Antibody variants against a Fusobacterium DUF1934 protein

The target, a DUF1934 domain-containing protein from Fusobacterium: MGGTAIKGNFILKIKDSYNEESFEKLAGEMEGELKEDIENINFFLKNSQNEYSIKLENKELSLIRNSENKLNINLKFNGEKNNFFYKIENFKQNFLVLGEKYSYNIKNKSFEFSYLLLDENHDEINKITITVEQL

The starting antibody Fv, with VH and VL each numbered sequentially: VH: QVQLVQSGAEVKKPGASVKVSCKAFGYTFVYYYIHWVRQAPGQGLEWVGWIEPLFANTNYAQKFQGRVTMTRDTSISTAYMELSRLRSDDTAVYYCARKEPKYRHFDIWGQGTMVTVSS VL: DIQMTQSPSSVSASVGDRVTIACRASESISNQLNWYQQRPGKAPQLLIYAASNLESGVPSRFSGSGSGTDFTLTINSLQPEDFATYYCQQSERQPRTFGGGTKLEIK

Structure prediction before any mutation:
């Protein structure tokens, strides 16, 4: 039995290695067994510009963002790198991604995960931390 | 080599909008944030905001919230800044600049785009 | 917002002189202070980043020092091409903020 879906408003924050950060307000729902040692959580969130699907299951995370293009990032948190194929119209770029950690903060009602973004030579381009906070 | 090339000067009336372009050459566009900085005639430098080209997420200075939109087209390595509801005190040279990620300084600047707002 | 106070606002000097420009932040920015040179009609160019690191290709007569709230740009033995406006800029926190500039003029 999964938990009941919680519908409402959310803040999605994206922060890089050097504290550049952005915030995005979204409406939608989340579902999961919310605990500090979180094992599953789903978000379906949208605003006028973007639609997000974020799913944690079996220690793997799927991040999909639909807008004028589709971003699809899949993370493992076991030291394995995944391909991230960035495509927009005629432009293509392959990256590697490496999940670092995820957690749920019960007090703040926030889910957080982080990953490394790497180039094809396995050199670090950035570290990204995404936080989804229920308002 | 590595450079940012901006669109040409614009003359606008109050209430109009302007869209300035900034095309990147000689580096991988999606790896670096693009910042926008303006300079009114005879004045200092003022930060407007940034765009991160991969996700297109942005951050704007409070004074420009609701009037500025930053976008990009990764297929042509170009960033854009659009400023709406122009007023005379928006007259300035608008620069794009590339942020160096480790030290967060602006290592490459565009040549600037003069935007003149006059009745 | 972090206010950046730059002094002096202008200085007259001769070729060969030593010039010191000060920059003060309204709160600590650790070493996240950059210096730019702007010649008339041109875009700013980076001189110094992270308080004291000289950008590649910048002459060694330029140096930067300081941390926390108080920073200094020093130009030893001024050359004719150094007559320009200089800006400090903090990159510790958003919004990024600049000093008011120091115009260095030939005496």
């Amino acid at each position: 039995m999964g938990g009941t879906a919680i519908k409402g408003n959310f803040i999605l924050k994206i922060k890089d290695s050097y504290n550049e950060e952005s915030f995005e307000k979204l409406a939608g729902e989340m579902e999961g067994e919310l605990k500090e040692d979180i094992e599953n959580i789903n978000f379906f969130l949208k605003n006028s510009q973007n639609e997000y699907s974020i799913k944690l299951e079996n220690k793997e995370l799927s991040l999909i963002r639909n807008s004028e293009n589709k971003l699809n990032i899949n993370l493992k948190f076991n030291g394995e790198k995944n391909n991230f194929f960035y495509k927009i119209e005629n432009f293509k770029q392959n990256f590697l991604v490496l999940g670092e950690k995820y957690s749920y903060n019960i007090k703040n009602k926030s889910f957080e995960f982080s990953y490394l973004l790497l180039d094809e030579n396995h050199d670090e381009i950035n570290k990204i931390t995404i936080t989804v906070e229920q308002l | 080599q590595v450079q940012l090339v901006q669109s040409g000067a614009e003359v606008k009336k109050p209430g109009a909008s302007v869209k300035v372009s900034c095309k990147a050459f000689g580096y991988t566009f999606v790896y670096y944030y693009i910042h926008w900085v303006r300079q009114a005639p005879g004045q200092g430098l003022e930060w407007v905001g940034w765009i991160e080209p991969l996700f297109a997420n942005t951050n704007y200075a409070q004074k420009f919230q609701g009037r500025v939109t930053m976008t990009r087209d990764t297929s042509i390595s170009t960033a854009y800044m659009e400023l709406s509801r122009l007023r005379s005190d928006d007259t300035a040279v608008y620069y794009c600049a590339r942020k160096e990620p480790k030290y967060r300084h602006f290592d490459i600047w565009g040549q600037g785009t003069m935007v003149t707002v006059s009745s | 917002d972090i206010q950046m106070t730059q002094s002096p606002s202008s200085v007259s000097a001769s070729v060969g002189d030593r010039v010191t420009i000060a920059c003060r932040a309204s709160e600590s920015i650790s070493n996240q202070l950059n210096w730019y040179q702007q010649r008339p009609g041109k875009a700013p160019q980076l001189l110094i980043y992270a308080a004291s690191n000289l950008e590649s290709g910048v002459p060694s007569r330029f140096s930067g020092s300081g941390s926390g709230t108080d920073f200094t740009l020093t130009i030893n033995s001024l050359q004719p091409e150094d007559f320009a406006t200089y800006y400090c800029q903090q990159s510790e926190r958003q919004p990024r903020t600049f000093g008011g500039g120091t115009k260095l003029e030939i005496k």

All structures and outcomes here are computed rather than measured, so every effect on binding is a prediction.

Round 1. VH p.Trp50Asn and p.Leu54Tyr alter CDR-H2 of the starting design, the first baseline. The tryptophan hydrogen-bonds to target Glu20 and lies against Glu20 and Glu21; the leucine contacts target Tyr86 and Phe95, with a backbone hydrogen bond to Tyr86. The variant comes out far behind in the prediction. No reliable bound arrangement emerges, so contacts cannot explain the loss or assign it to either mutation.

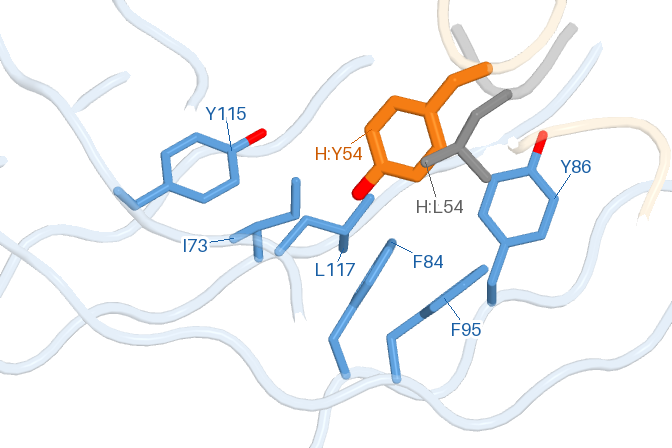
VH p.Leu54Tyr near target Tyr86 and Phe95, with the old side chain gray, the new one orange and target residues blue. In every panel, a dashed line is a polar contact in that particular model; the text follows the consensus of the predictions, so the two can differ.

Round 2. VH p.Pro53Phe replaces a proline that grazes target Tyr86, while VH p.Leu54Arg replaces the leucine resting on target Tyr86 and Phe95. In the prediction, the pair falls far behind the baseline. Again the antibody cannot be placed with confidence. A charge among aromatic rings or a reshaped loop could be responsible.

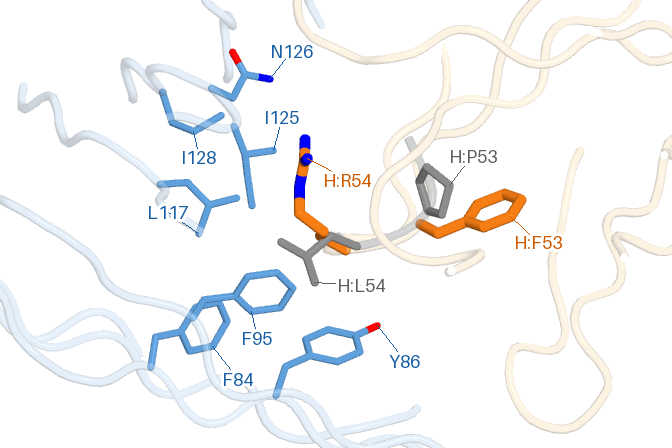
VH p.Pro53Phe and p.Leu54Arg near target Phe84, Tyr86 and Phe95.

Round 3. VH p.Trp50Asn alone removes the ring lying against target Glu20 and Glu21. It comes out behind in the prediction. The asparagine scarcely reaches Glu20, and VH Asn57 loses its hold on target Ser22. A small side chain probably cannot cover this surface as the indole does. The larger loss in round 1 suggests that VH p.Leu54Tyr adds a cost there.

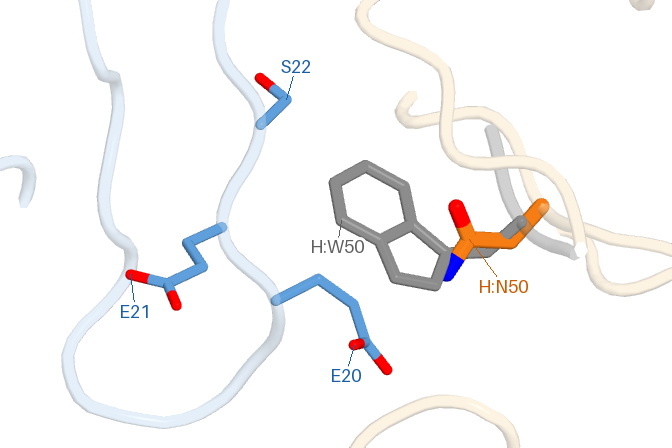
VH p.Trp50Asn beside target Glu20, Glu21 and Ser22.

Round 4. VH p.Tyr31Ile changes a CDR-H1 residue touching target Phe95 and Ile125, and VH p.Pro101Gln a CDR-H3 residue touching target Tyr18. The prediction puts the pair far ahead, and it becomes the baseline. The isoleucine keeps the tyrosine's partners, while the glutamine only brushes target Tyr18 and Ile125. VH Thr74 gains contact with target Ile88, although VH Asn57 leaves target Ser22 and VH Lys99 loses its salt bridge to target Asp16. A compact aliphatic group may fit the hydrophobic patch better, but neither mutation can be credited separately.

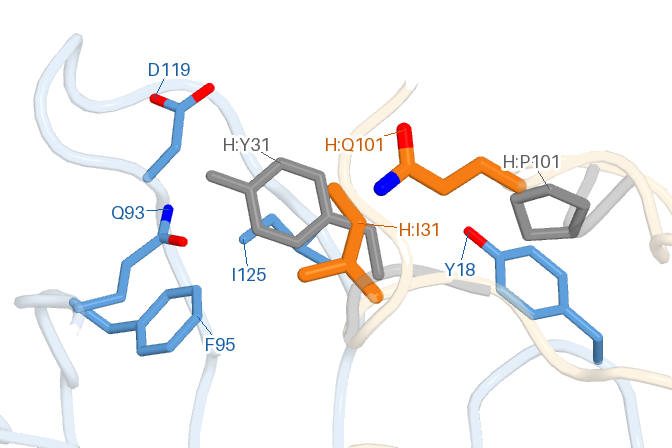
VH p.Tyr31Ile and p.Pro101Gln with target Tyr18, Phe95 and Ile125.

Round 5. VL p.Arg96Gln replaces the CDR-L3 arginine that forms a salt bridge with target Glu20. This variant ends up behind in the prediction. The glutamine hydrogen-bonds to Glu20, and VH Lys99 trades packing against that residue for a salt bridge. These apparently do not make up for the arginine's charge.

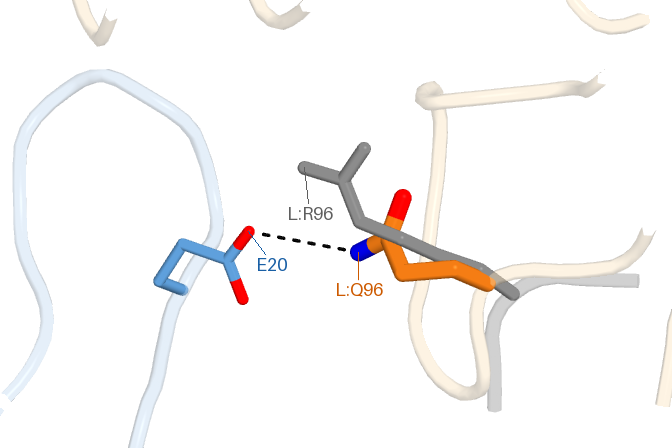
VL p.Arg96Gln facing target Glu20.

Round 6. VH p.Ile31Glu puts an acid where isoleucine meets target Phe95 and Ile125. It comes out far behind in the prediction. The glutamate finds no lasting partner, and the interface shifts: VH Leu54 and Phe55 gain hydrophobic contacts, while VH Arg72, Thr74 and Arg104 lose interactions with target Tyr86, Phe91 and Tyr18, respectively. The likely cause is the cost of stripping water from a carboxylate beside a nonpolar surface.

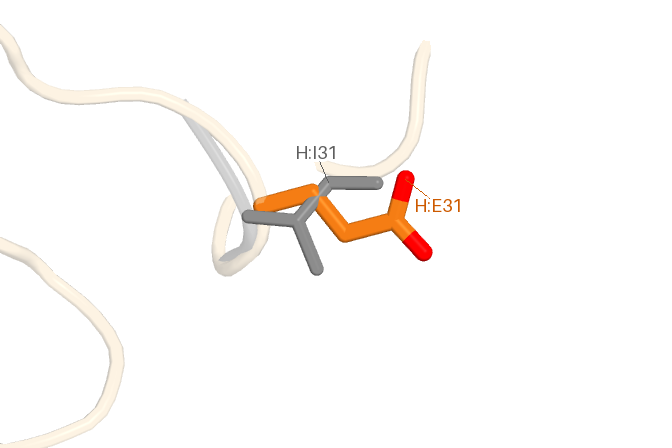
VH p.Ile31Glu, with the old binder superimposed on the new pose and no target residue near enough to draw.

Round 7. VH p.Phe55Met accompanies VL p.Gln94Met. The phenylalanine sits among target Arg65, Leu71, Ile73 and Phe84, and the CDR-L3 glutamine hydrogen-bonds to the backbone of target Glu21. Together they land behind the baseline in the prediction. VH Met55 preserves a backbone hydrogen bond to target Arg65 but packs only against Leu71; VL Met94 merely skims target Asn19 and Glu20. Either loss could outweigh the gains of VH Leu54 at target Phe84 and VH Asn57 at target Ser22.

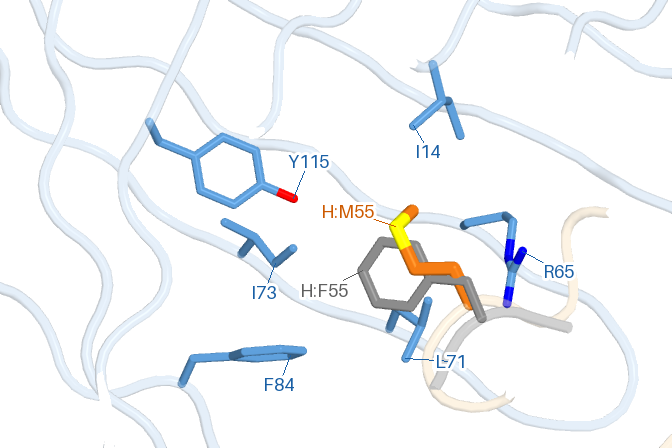
VH p.Phe55Met among target Arg65, Leu71, Ile73 and Phe84.

Round 8. VH p.Gln101Phe replaces the glutamine that lightly touches target Tyr18 and Ile125. The prediction places it behind. The ring settles against Ile125, while VH Thr74 loses contact with target Phe91. Added bulk may shift how the antibody sits, offsetting the local gain.

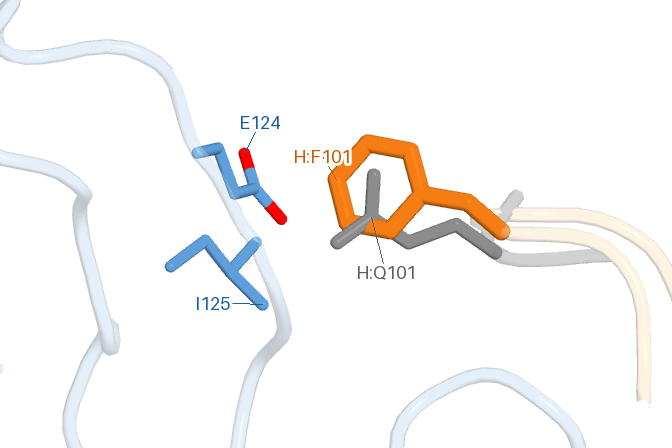
VH p.Gln101Phe beside target Glu124 and Ile125.

Round 9. VH p.Tyr103Arg changes a CDR-H3 residue in marginal contact with target Tyr18. It comes out ahead in the prediction and joins the baseline. The arginine's contact is just as faint, but neighboring VH Lys102 gains a hydrogen bond to the backbone of target Glu124. The benefit may be indirect, through loop conformation or attraction to an acidic surface.

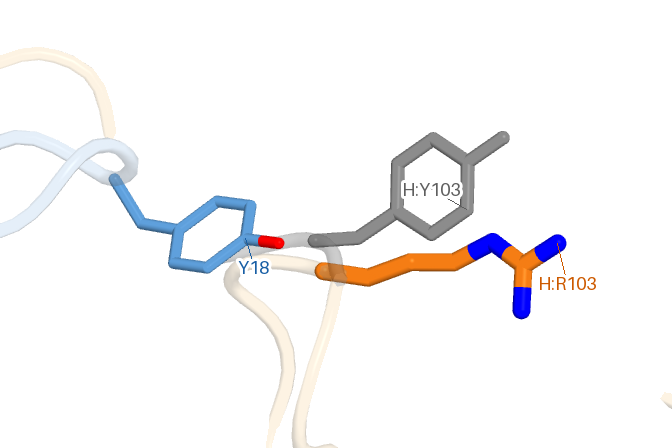
VH p.Tyr103Arg near target Tyr18.

Round 10. VH p.Thr28Asn replaces a CDR-H1 threonine that just reaches target Gln93, and VH p.Glu52Asn a CDR-H2 glutamate with no stable target partner. The pair moves ahead in the prediction, and both mutations are carried forward. VH Asn28 hydrogen-bonds to target Gln93, while VH Asn52 remains unengaged. The new bond, the removal of negative charge near an acidic site, or both may account for the gain.

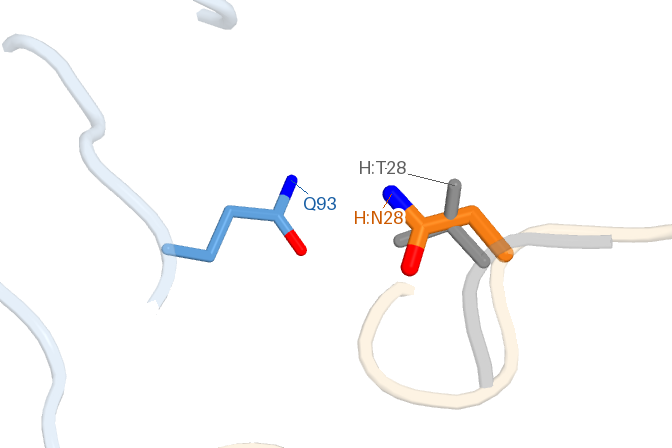
VH p.Thr28Asn beside target Gln93.

Round 11. VH p.Trp50Ser removes the indole that hydrogen-bonds to target Glu20 and spans Glu20 to Ser22. In the prediction it trails behind the baseline. The serine hardly meets Glu20, and VH Tyr33 loses its hydrogen bond to target Asp16, while contacts around target Tyr18 and Asn19 rearrange. Like asparagine, serine seems too small for this position.

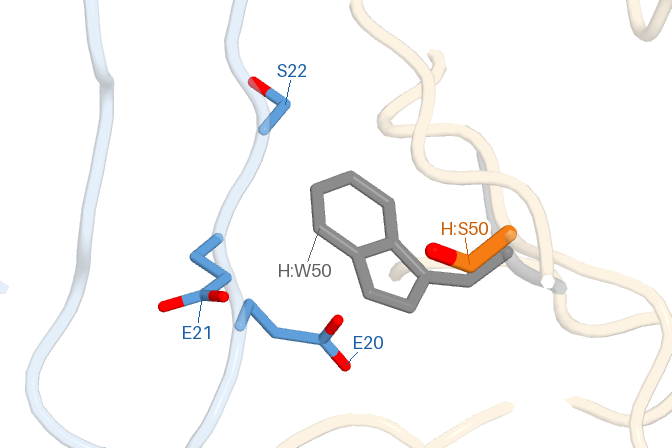
VH p.Trp50Ser with target Glu20, Glu21 and Ser22.

Round 12. VH p.Lys102Arg and VL p.Gln94Tyr replace residues hydrogen-bonded to the target backbone, at Glu124 and Glu21 respectively; the glutamine also leans on target Glu20. The result is far behind in the prediction. The arginine now bonds to and rests against target Tyr18, which VH Arg104 leaves, and the tyrosine does likewise at target Glu20. The lost backbone bonds may be worth more than their replacements, though each mutation's share is unknown.

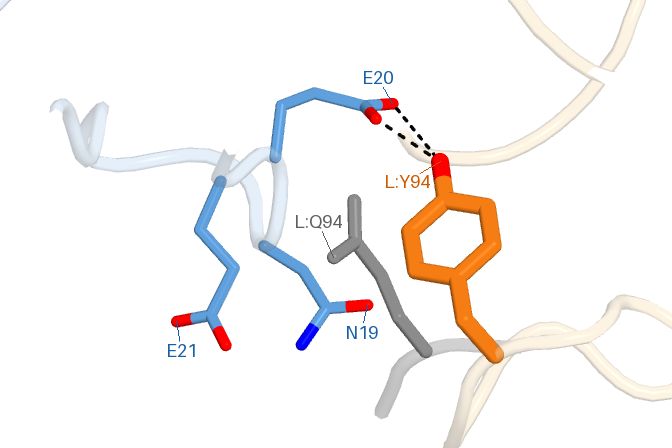
VL p.Gln94Tyr beside target Asn19, Glu20 and Glu21.

Round 13. VH p.Tyr33Ala is paired with VL p.Gln94Trp. Both old residues contact target Glu20; the tyrosine also hydrogen-bonds to target Asp16, and the glutamine to the backbone of target Glu21. This variant comes out behind in the prediction. The tryptophan covers target Asn19 to Glu21 and bonds to the Asn19 backbone, but the alanine makes almost no contact, and VL Arg96 loses its salt bridge. Broader packing apparently fails to repay the disrupted polar network.

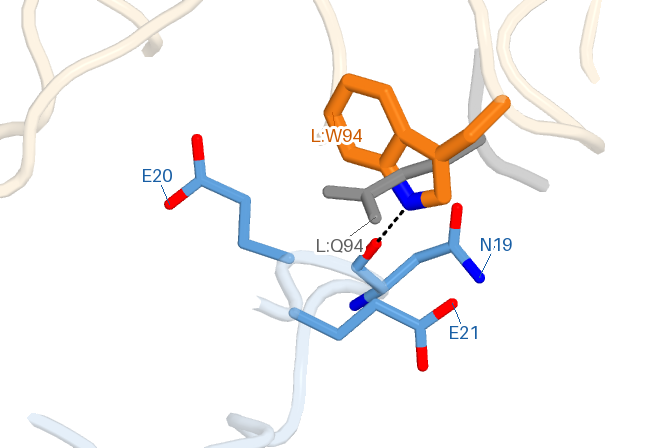
VL p.Gln94Trp with target Asn19, Glu20 and Glu21.

Round 14. VH p.Asn57Met changes a residue that touches and hydrogen-bonds to target Ser22, and VL p.Glu92Gln one whose backbone bonds to target Asn19. The prediction leaves the pair behind the baseline. The VL bond survives, whereas the methionine gives up Ser22 for target Ile14. That exchange is the likelier cause, although it is not tested alone.

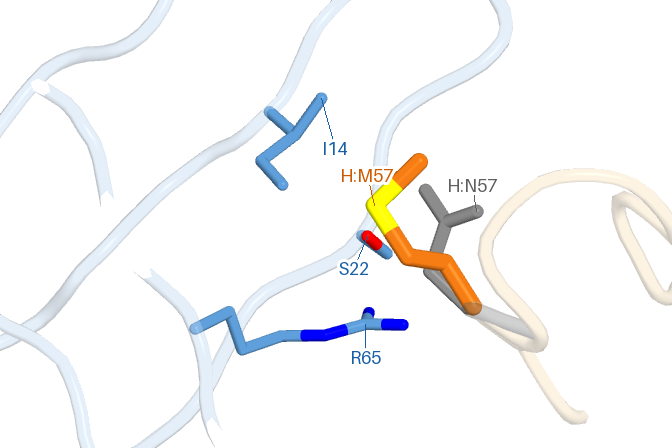
VH p.Asn57Met near target Ile14, Ser22 and Arg65.

Round 15. VH p.Ile31Trp and p.His35Asp replace the isoleucine against target Phe95 and Ile125 and a histidine at the edge of target Glu20. They come out far behind in the prediction. The tryptophan keeps the isoleucine's partners and adds target Asp119, the aspartate has no persistent contact, and VL Gln94 no longer rests on target Glu20. Crowding by the indole or repulsion between the new acid and Glu20 could explain the loss.

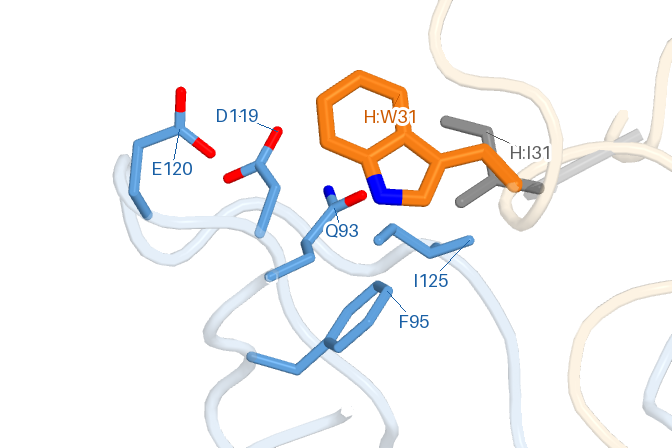
VH p.Ile31Trp among target Phe95, Asp119 and Ile125.

Round 16. VH p.Asn57Lys replaces the asparagine bonded to target Ser22. It falls behind in the prediction. The lysine touches target Ile14, forms a salt bridge with target Glu24 and hydrogen-bonds to target Tyr52. However, it abandons Ser22 and approaches the positively charged target Arg65, while VH Phe55 loses target Ile73. As with methionine, a long side chain seems a poor substitute for the short amide, and repulsion may add to the cost.

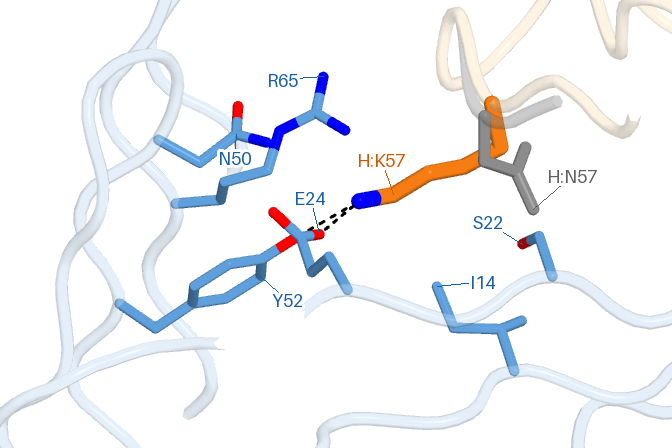
VH p.Asn57Lys with target Ile14, Ser22, Glu24, Tyr52 and Arg65.

The best design overall is the baseline from round 10, far ahead of the start in the prediction and with a confidently modeled interface. It carries VH p.Thr28Asn, p.Tyr31Ile, p.Glu52Asn, p.Pro101Gln and p.Tyr103Arg, with VL unchanged.

Its sequence: VH: QVQLVQSGAEVKKPGASVKVSCKAFGYNFVIYYIHWVRQAPGQGLEWVGWINPLFANTNYAQKFQGRVTMTRDTSISTAYMELSRLRSDDTAVYYCARKEQKRRHFDIWGQGTMVTVSS VL: DIQMTQSPSSVSASVGDRVTIACRASESISNQLNWYQQRPGKAPQLLIYAASNLESGVPSRFSGSGSGTDFTLTINSLQPEDFATYYCQQSERQPRTFGGGTKLEIK

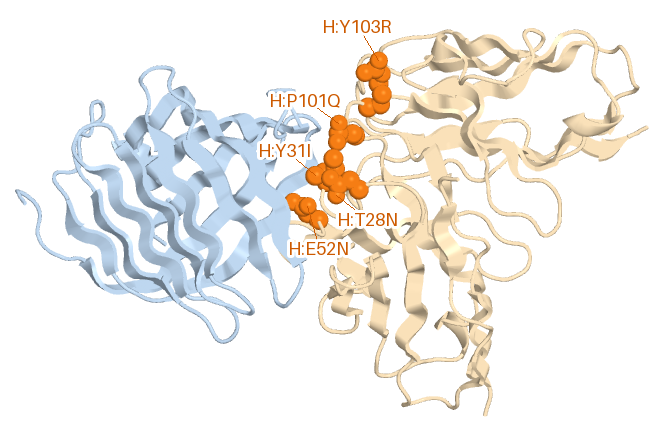
The final complex, with the target pale blue, the binder pale orange and side chains that differ from the start as orange spheres.

The predictions favor a binder that meets the target's hydrophobic strands with well-sized nonpolar side chains: compact VH Ile31 against target Phe95 and Ile125, VH Leu54 against target Tyr86 and Phe95, and aromatic VH Phe55 against target Leu71, Ile73 and Phe84.

Along the acidic stretch from target Asp16 to Ser22, they favor hydrogen-bonding aromatics at VH Tyr33 and Trp50, a positive charge at VL Arg96, and amides at VH Asn57 and VL Gln94. At the margins, they favor arginine at VH 103, glutamine over phenylalanine at VH 101, and polar contacts from VH Asn28 and Lys102. Support for VH 28, 33, 54, 55 and 102 and VL 94 comes only from paired mutations and is less certain.

The predictions argue against an acid at VH 31, a small residue at VH 50, a long one at VH 57 and loss of the charge at VL 96. More tentatively, they disfavor bulky aromatics at VH 31 and 54 and a charge at VH 54. Against this target, a new contact is often predicted to be a poor trade when it displaces an existing one.